A nanobody against acyl carrier protein

Acyl carrier protein from Pseudomonadota is small and acidic, and the largely helical site considered here mixes nonpolar side chains with charged groups and exposed backbone. A binder must cover the nonpolar surface without stranding the polar groups away from water or a partner. All structures and binding effects described here are computed, not measured.

Target sequence: MRNDNGDMPSKDQVIETVLDILVRITGLDEREQLSGATNPAKDLHVDTDDLSVFIAEVERHFHIDAPQVEWFGIDGTIESVSSLVLRHLSK

Starting nanobody: QVQLQESGGGLVQAGGSLRLSCVASGRIPSDYASVWFRQAPGKERKFVAAIFRGQTNDAESVKGRFTISRDNAKNTVHLQMNSLKPEDTAVYYCHSATLFPRNEYWGKGTQVTVSS

A model of the two together, with the target as the first chain:
């Protein structure tokens, strides 16, 4: 997926989009307090089912298909999710 | 409470091989992946390889040289390291974790030193 200028999205742009997806999936109400440093599991206590839905929605939004095993080994921050997205967009 | 214990590290010459093992002290549920990380002196800890329900992922820097595998009967994960290079010198950590991770266990690490 490319941004409005036809270029690869920046990491910051991906982070913002991933955060918007997280809020939509979880119903969290404090969007402005979230950042790339946010860890949904550890900081927000998002449960396993919601984490799985979140991953599926991120992949659907960006049109990526990362093997499930690649989602294991990230550190769980939104920044790490966004880095995984960028790796798959550049393929 | 699960504890992870690595073994098999040591000193080896470039081009050589080592096999790391990680034994878990208790049952690890099927929604946990097994992961190897490594940390070179002065560097951030980096992903090496993961296995989850028979699927594997290797870092590009080790692809074709390292193979992660799991022996469920012995509750053990292995990292076969071939064609070792000085750049592979690091402390290698065994990691067992759910997605993100929500839950995780870490080993204490095992030193691998590859001499030129």
């Amino acid at each position: 997926m490319r941004n409005d200028n036809g270029d690869m999205p920046s990491k910051d742009q991906v982070i913002e989009t991933v955060l918007d997806i997280l809020v939509r999936i979880t119903g969290l109400d404090e969007r402005e307090q979230l950042s790339g440093a946010t860890n949904p599991a550890k900081d927000l206590h998002v449960d396993t089912d919601d984490l799985s839905v979140f991953i599926a929605e991120v992949e659907r939004h960006f049109h990526i298909d990362a093997p499930q095993v690649e989602w294991f080994g990230i550190d769980g921050t939104i920044e790490s999710v966004s880095s995984l997205v960028l790796r798959h967009l550049s393929k | 409470q699960v504890q992870l214990q690595e073994s098999g590290g040591g000193l080896v010459q470039a081009g050589g091989s080592l096999r790391l093992s990680c034994v878990a002290s208790g049952r690890i549920p099927s929604d946990y992946a097994s992961v190897w990380f490594r940390q070179a002196p002065g560097k951030e800890r980096k992903f090496v390889a993961a296995i989850f329900r028979g699927q594997t992922n290797d870092a590009e820097s080790v692809k074709g040289r390292f193979t992660i595998s799991r022996d469920n009967a012995k509750n053990t994960v292995h990292l076969q390291m071939n064609s070792l290079k000085p750049e592979d010198t690091a402390v290698y950590y065994c990691h067992s974790a759910t997605l993100f991770p929500r839950n995780e266990y870490w080993g204490k690490g095992t030193q691998v030193t590859v001499s030129s």

Residues are numbered sequentially along each chain, without an antibody numbering scheme. Each mutant is made from the best design so far, initially the starting nanobody.

1. For the F52Y and R102K mutant, predicted affinity stays about level. In the binder's CDR2 loop, Tyr52 covers target Gln68, Val69 and Phe72, as phenylalanine does. In CDR3, Lys102 keeps arginine's contact with target Leu51 and its hydrogen bond to the Val46 backbone, but gives up Ala41. Neither mutation is kept.

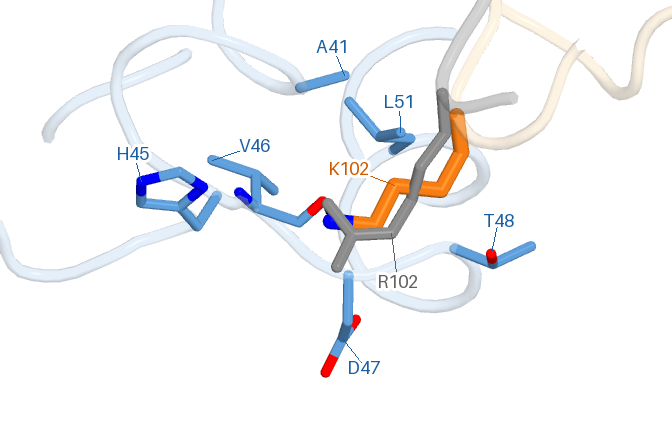
R102K near target Ala41, Val46 and Leu51, with the old side chain gray, the new one orange and target residues blue. The close-ups each come from a single predicted structure, whose polar contacts are dashed; the text counts only contacts that most of the models share.

2. Next to the best design so far, the A97T and R102K mutant is predicted to bind far worse. Thr97 in CDR3 presses on target Phe72, which alanine only grazes, while Lys102 finds no steady partner. Binder Leu99 loses target Ile55, and binder Phe100 exchanges Pro40 and Phe54 for Thr48. The branched threonine may displace the loop, although its effect is not isolated.

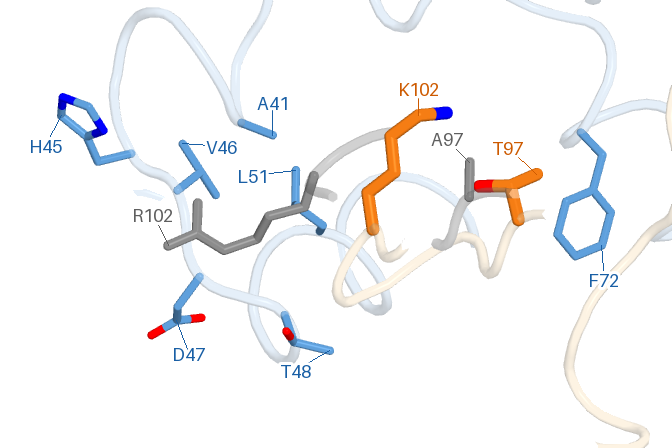
A97T and R102K with target Ala41, Val46, Leu51 and Phe72.

3. The A97M mutant is a far weaker binder in the prediction. A long side chain replaces the methyl group at the edge of target Phe72, and no reliable binding arrangement emerges. Together with the threonine result, this suggests that position 97 has little spare room.

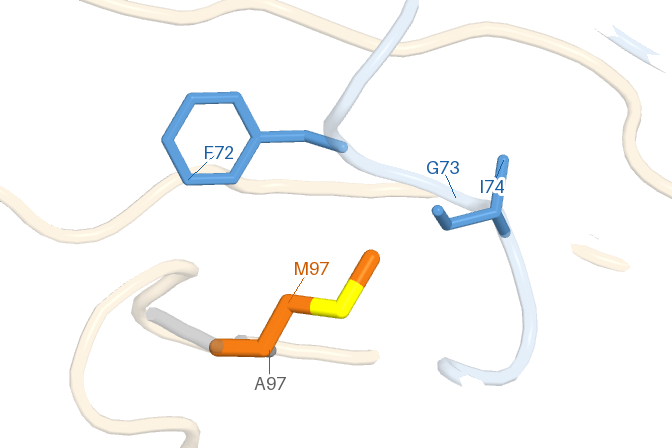
A97M laid onto the earlier design's pose, beside target Phe72, Gly73 and Ile74.

4. It would seem that L99V leaves predicted affinity much lower. Leu99 in CDR3 lies against target Ile55, Trp71 and Phe72, whereas the mutant cannot be placed with confidence. Valine is also nonpolar, but it is probably too short to span this patch.

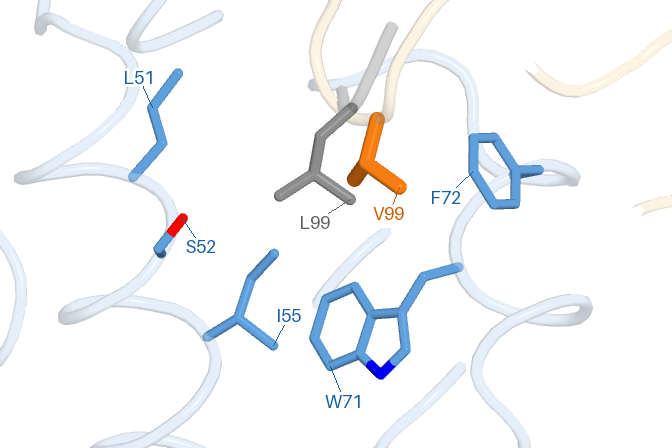
L99V with target Ile55, Trp71 and Phe72.

5. With V35D and F100Y, the expected result is far poorer binding. Binder Val35, in CDR1, sits at the fringe of target Gly73, while binder Phe100 fills a pocket formed by Pro40, Leu51, Phe54, Ile55, Gly76 and Val81. The mutant's position on the target is uncertain. Burying either a carboxylate or a hydroxyl could be costly, and the two effects cannot be separated.

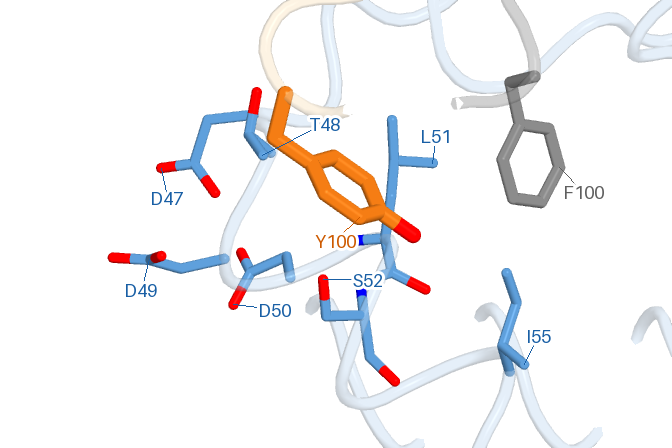
F100Y laid onto the earlier design's pose, near target Thr48, Leu51, Ser52 and Ile55.

6. Following D31S, the nanobody is expected to bind much less tightly. Asp31 in CDR1 only brushes target Phe72, yet serine yields no dependable model of the complex. The contacts do not explain this loss.

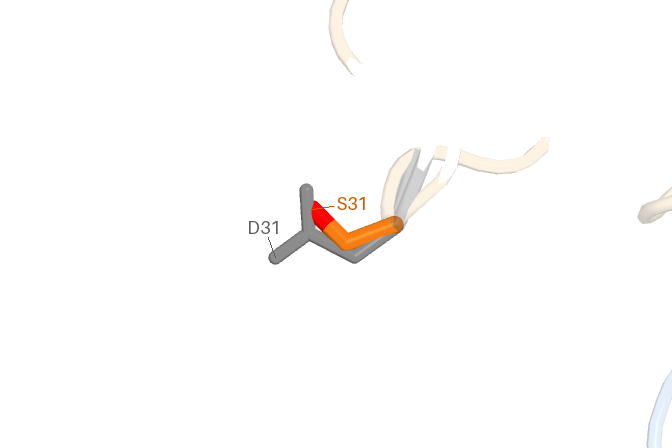
D31S, with no target residue close enough to be drawn.

7. For the F100N mutant, computed affinity falls steeply. Asn100 rests on target Ser52, abandoning the pocket and the backbone hydrogen bond to Gly76. The nanobody shifts, and its Gln55 and Arg102 lose target Val69 and Ala41, respectively. A small polar amide appears to be a poor substitute for a ring among hydrocarbon side chains.

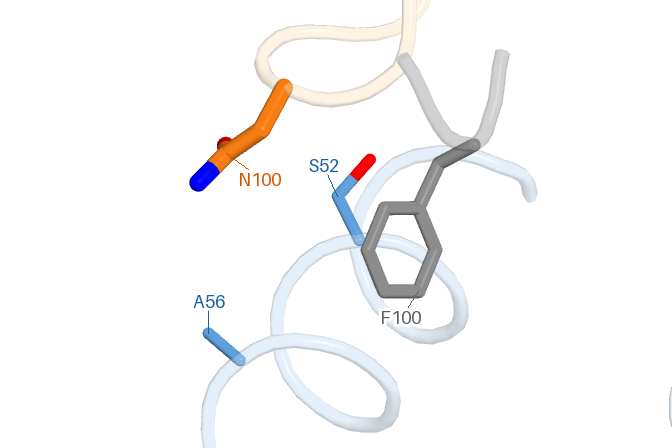
F100N near target Ser52 and Ala56, with the old binder laid onto the new pose.

8. Compared with the best design so far, the V35L mutant is predicted to bind better. Where valine scarcely reaches target Gly73, leucine settles against Phe72. The added nonpolar contact plausibly outweighs the loss of a hydrogen bond from binder Arg102 to the target's Ala41 backbone. V35L is carried forward.

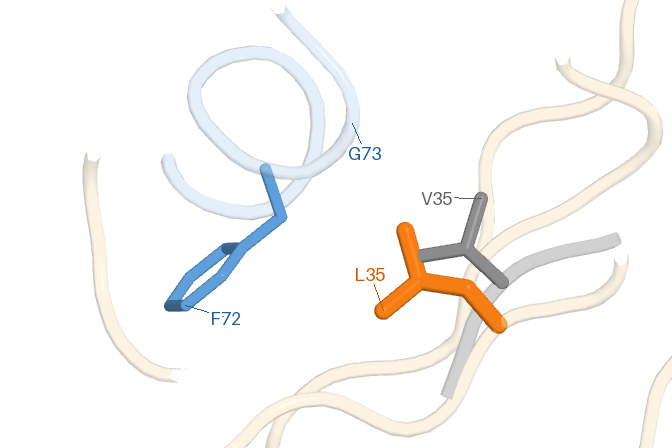
V35L beside target Phe72 and Gly73.

9. The D31N and F100Y mutant, set against the Leu35 design, is a far weaker binder as modelled. Asn31 has no lasting target contact, and Tyr100 retains only Leu51 and Ile55 of the target pocket. The nanobody moves, parting its Gln55 from target Val69 and its Arg102 from Val46 and Leu51. The pocket may disfavor a hydroxyl, but D31N could also contribute.

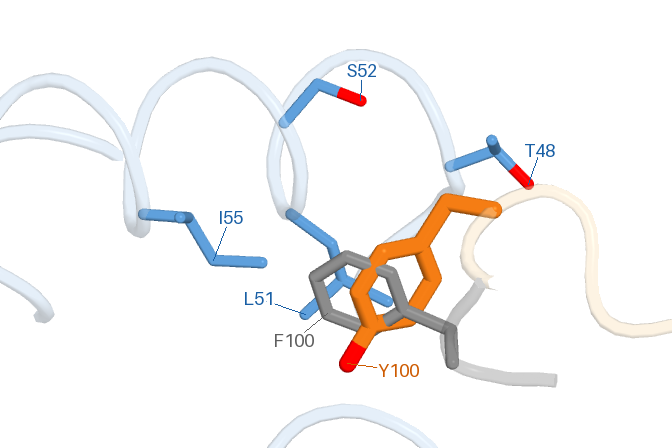
F100Y near target Thr48, Leu51, Ser52 and Ile55, with the old binder laid onto the new pose.

10. F100W appears to leave computed affinity far lower. Tryptophan still meets target Leu51, Phe54, Ile55 and Gly76, but loses Pro40, Val81 and the backbone hydrogen bond. Binder Arg102 releases target Val46 and Leu51, and the salt bridge from binder Glu104 to target Lys42 breaks. The larger ring probably seats poorly and disturbs the rest of CDR3.

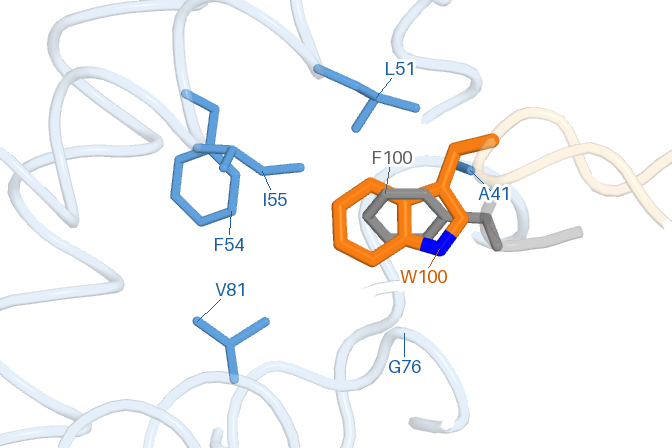
F100W among target Leu51, Phe54, Ile55, Gly76 and Val81, with the old binder laid onto the new pose.

11. For A33S, the prediction is much worse binding. Ala33 in CDR1 sets its methyl group against target Phe72, and the serine mutant has no well-defined bound position. A hydroxyl here may shed water without finding a hydrogen-bond partner in return.

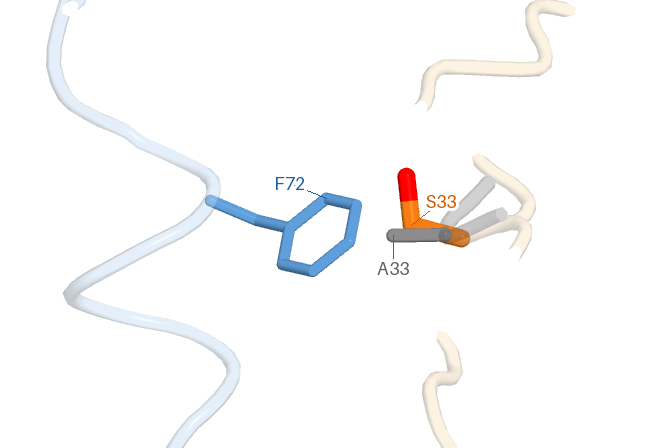
A33S beside target Phe72.

12. Following F52Y and R102K, now in the presence of Leu35, the nanobody is predicted to bind more tightly. Tyr52 keeps target Gln68, Val69 and Phe72. Lys102 keeps target Ala41 and the hydrogen bond to the Val46 backbone, but loses Leu51. These contacts do not explain the gain, and neither mutation can take sole credit. The same pair is neutral in the first mutant, so its value seems to depend on the surrounding sequence. Both are carried forward.

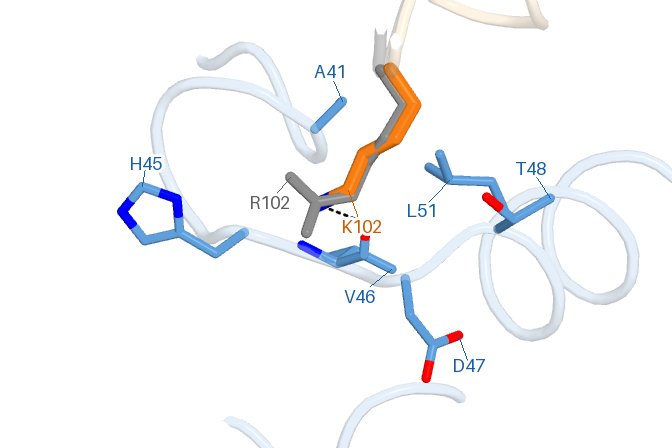
R102K with target Ala41, Val46, Asp47 and Leu51.

13. For the P101G mutant, predicted affinity rises. Proline in CDR3 only skims target Ala41, Lys42 and Ile74, and glycine only Lys42. However, binder Phe100 gains target Trp71 and binder Lys102 gains Asp47, suggesting that a freer backbone lets both neighbors settle. In exchange, binder Phe37 leaves target Gly73, and binder Gln55 loses hydrogen bonds to the backbone of Gln68 and Val69. P101G is carried forward.

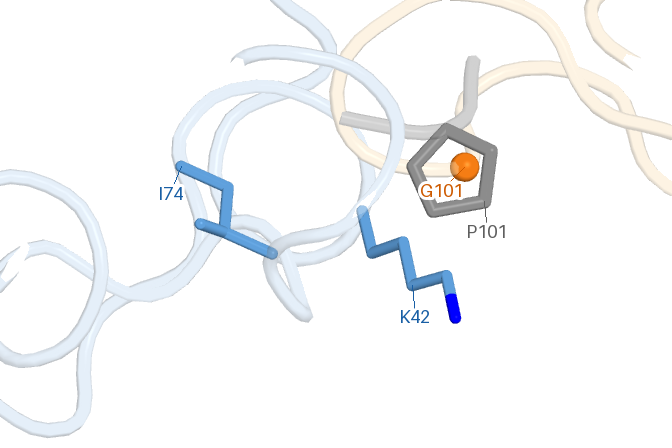
P101G near target Lys42 and Ile74.

14. Next to this Gly101 design, the I51Y and F100Y mutant is expected to bind far worse. Position 51 in CDR2 remains marginal to target Val69. Tyr100 again holds only target Leu51 and Ile55, while binder Lys102 loses Asp47 and the Glu104 salt bridge opens. Tyrosine at 100 is never tested alone, but its recurrence in large losses makes it the likelier cause.

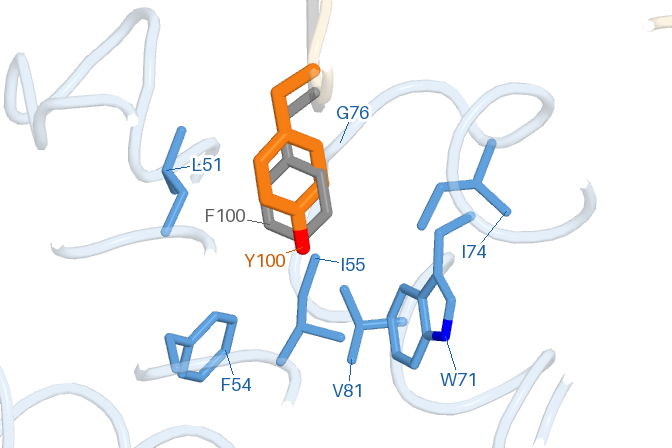
F100Y with target Leu51, Phe54, Ile55, Trp71 and Val81.

15. The F100V mutant, set against the best design so far, is computed to be a much weaker binder. Valine touches only target Thr48 and Leu51. Binder Lys102 loses target Ala41, Val46 and Asp47, and a new hydrogen bond from binder Tyr52 to target Gln68 does not compensate. Nonpolar character seems insufficient without the reach of the phenyl ring.

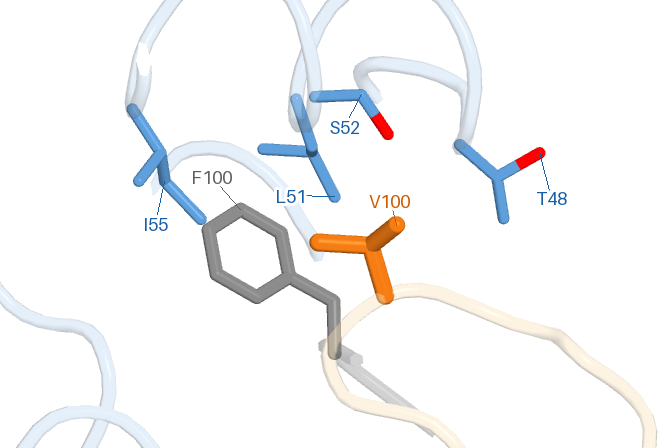
F100V near target Thr48, Leu51, Ser52 and Ile55, with the old binder laid onto the new pose.

16. It would seem that I51L leaves predicted affinity about where it is. Either isomer makes only glancing contact with target Val69. Binder Gln55 regains its hydrogen bonds to the backbone of target Gln68 and Val69, with no evident benefit. The mutation is not kept.

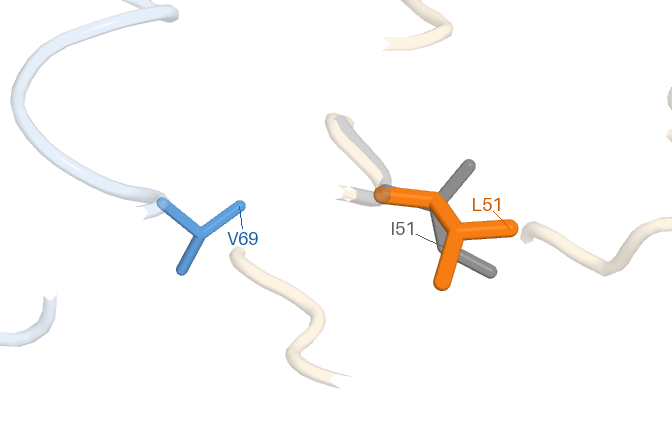
I51L beside target Val69.

17. With Q55A, modelled binding is about the same. Alanine in CDR2 rests on target Val69 as glutamine does, which suggests that the amide adds little. Gln55 is retained.

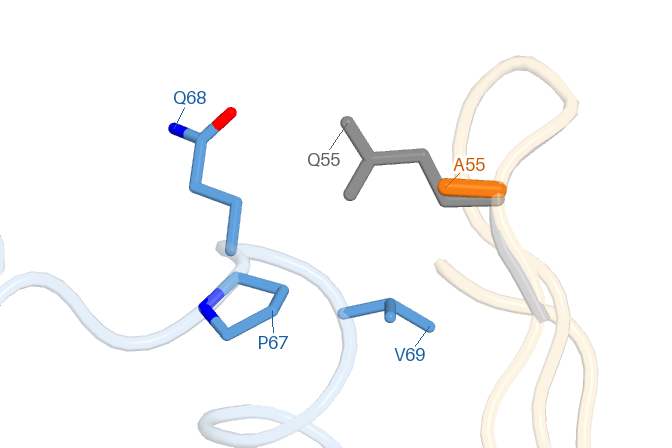
Q55A with target Pro67, Gln68 and Val69.

The best design overall is mutant 13, which carries V35L, F52Y, P101G and R102K. Its interface is modelled with confidence, and it is predicted to bind far better than the starting nanobody.

Final sequence: QVQLQESGGGLVQAGGSLRLSCVASGRIPSDYASLWFRQAPGKERKFVAAIYRGQTNDAESVKGRFTISRDNAKNTVHLQMNSLKPEDTAVYYCHSATLFGKNEYWGKGTQVTVSS

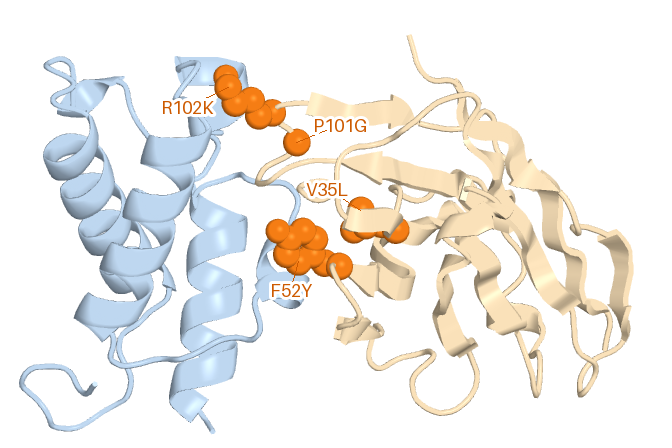
The final complex, with the target pale blue, the binder pale orange and side chains that differ from the start as orange spheres.

The predictions favor a binder built around two nonpolar features of the target. The pocket lined by Pro40, Leu51, Phe54, Ile55, Trp71, Gly76 and Val81 takes phenylalanine at binder position 100. Target Phe72 is best surrounded by binder Leu99, Ala33 and an aromatic ring at 52. Leucine is preferred to valine at 35, although its contact with Phe72 is not prominent in the final model. At the polar rim, binder Lys102 hydrogen-bonds to the backbone of target Val46 and binder Glu104 pairs with target Lys42, with glycine favored over proline at 101.

Binder positions 51 and 55 tolerate leucine and alanine, respectively. The predictions argue against smaller, larger or more polar residues at 100, shortening Leu99, adding bulk at 97 and placing a hydroxyl at 33. They also favor keeping Asp31, despite its slight contact with the target.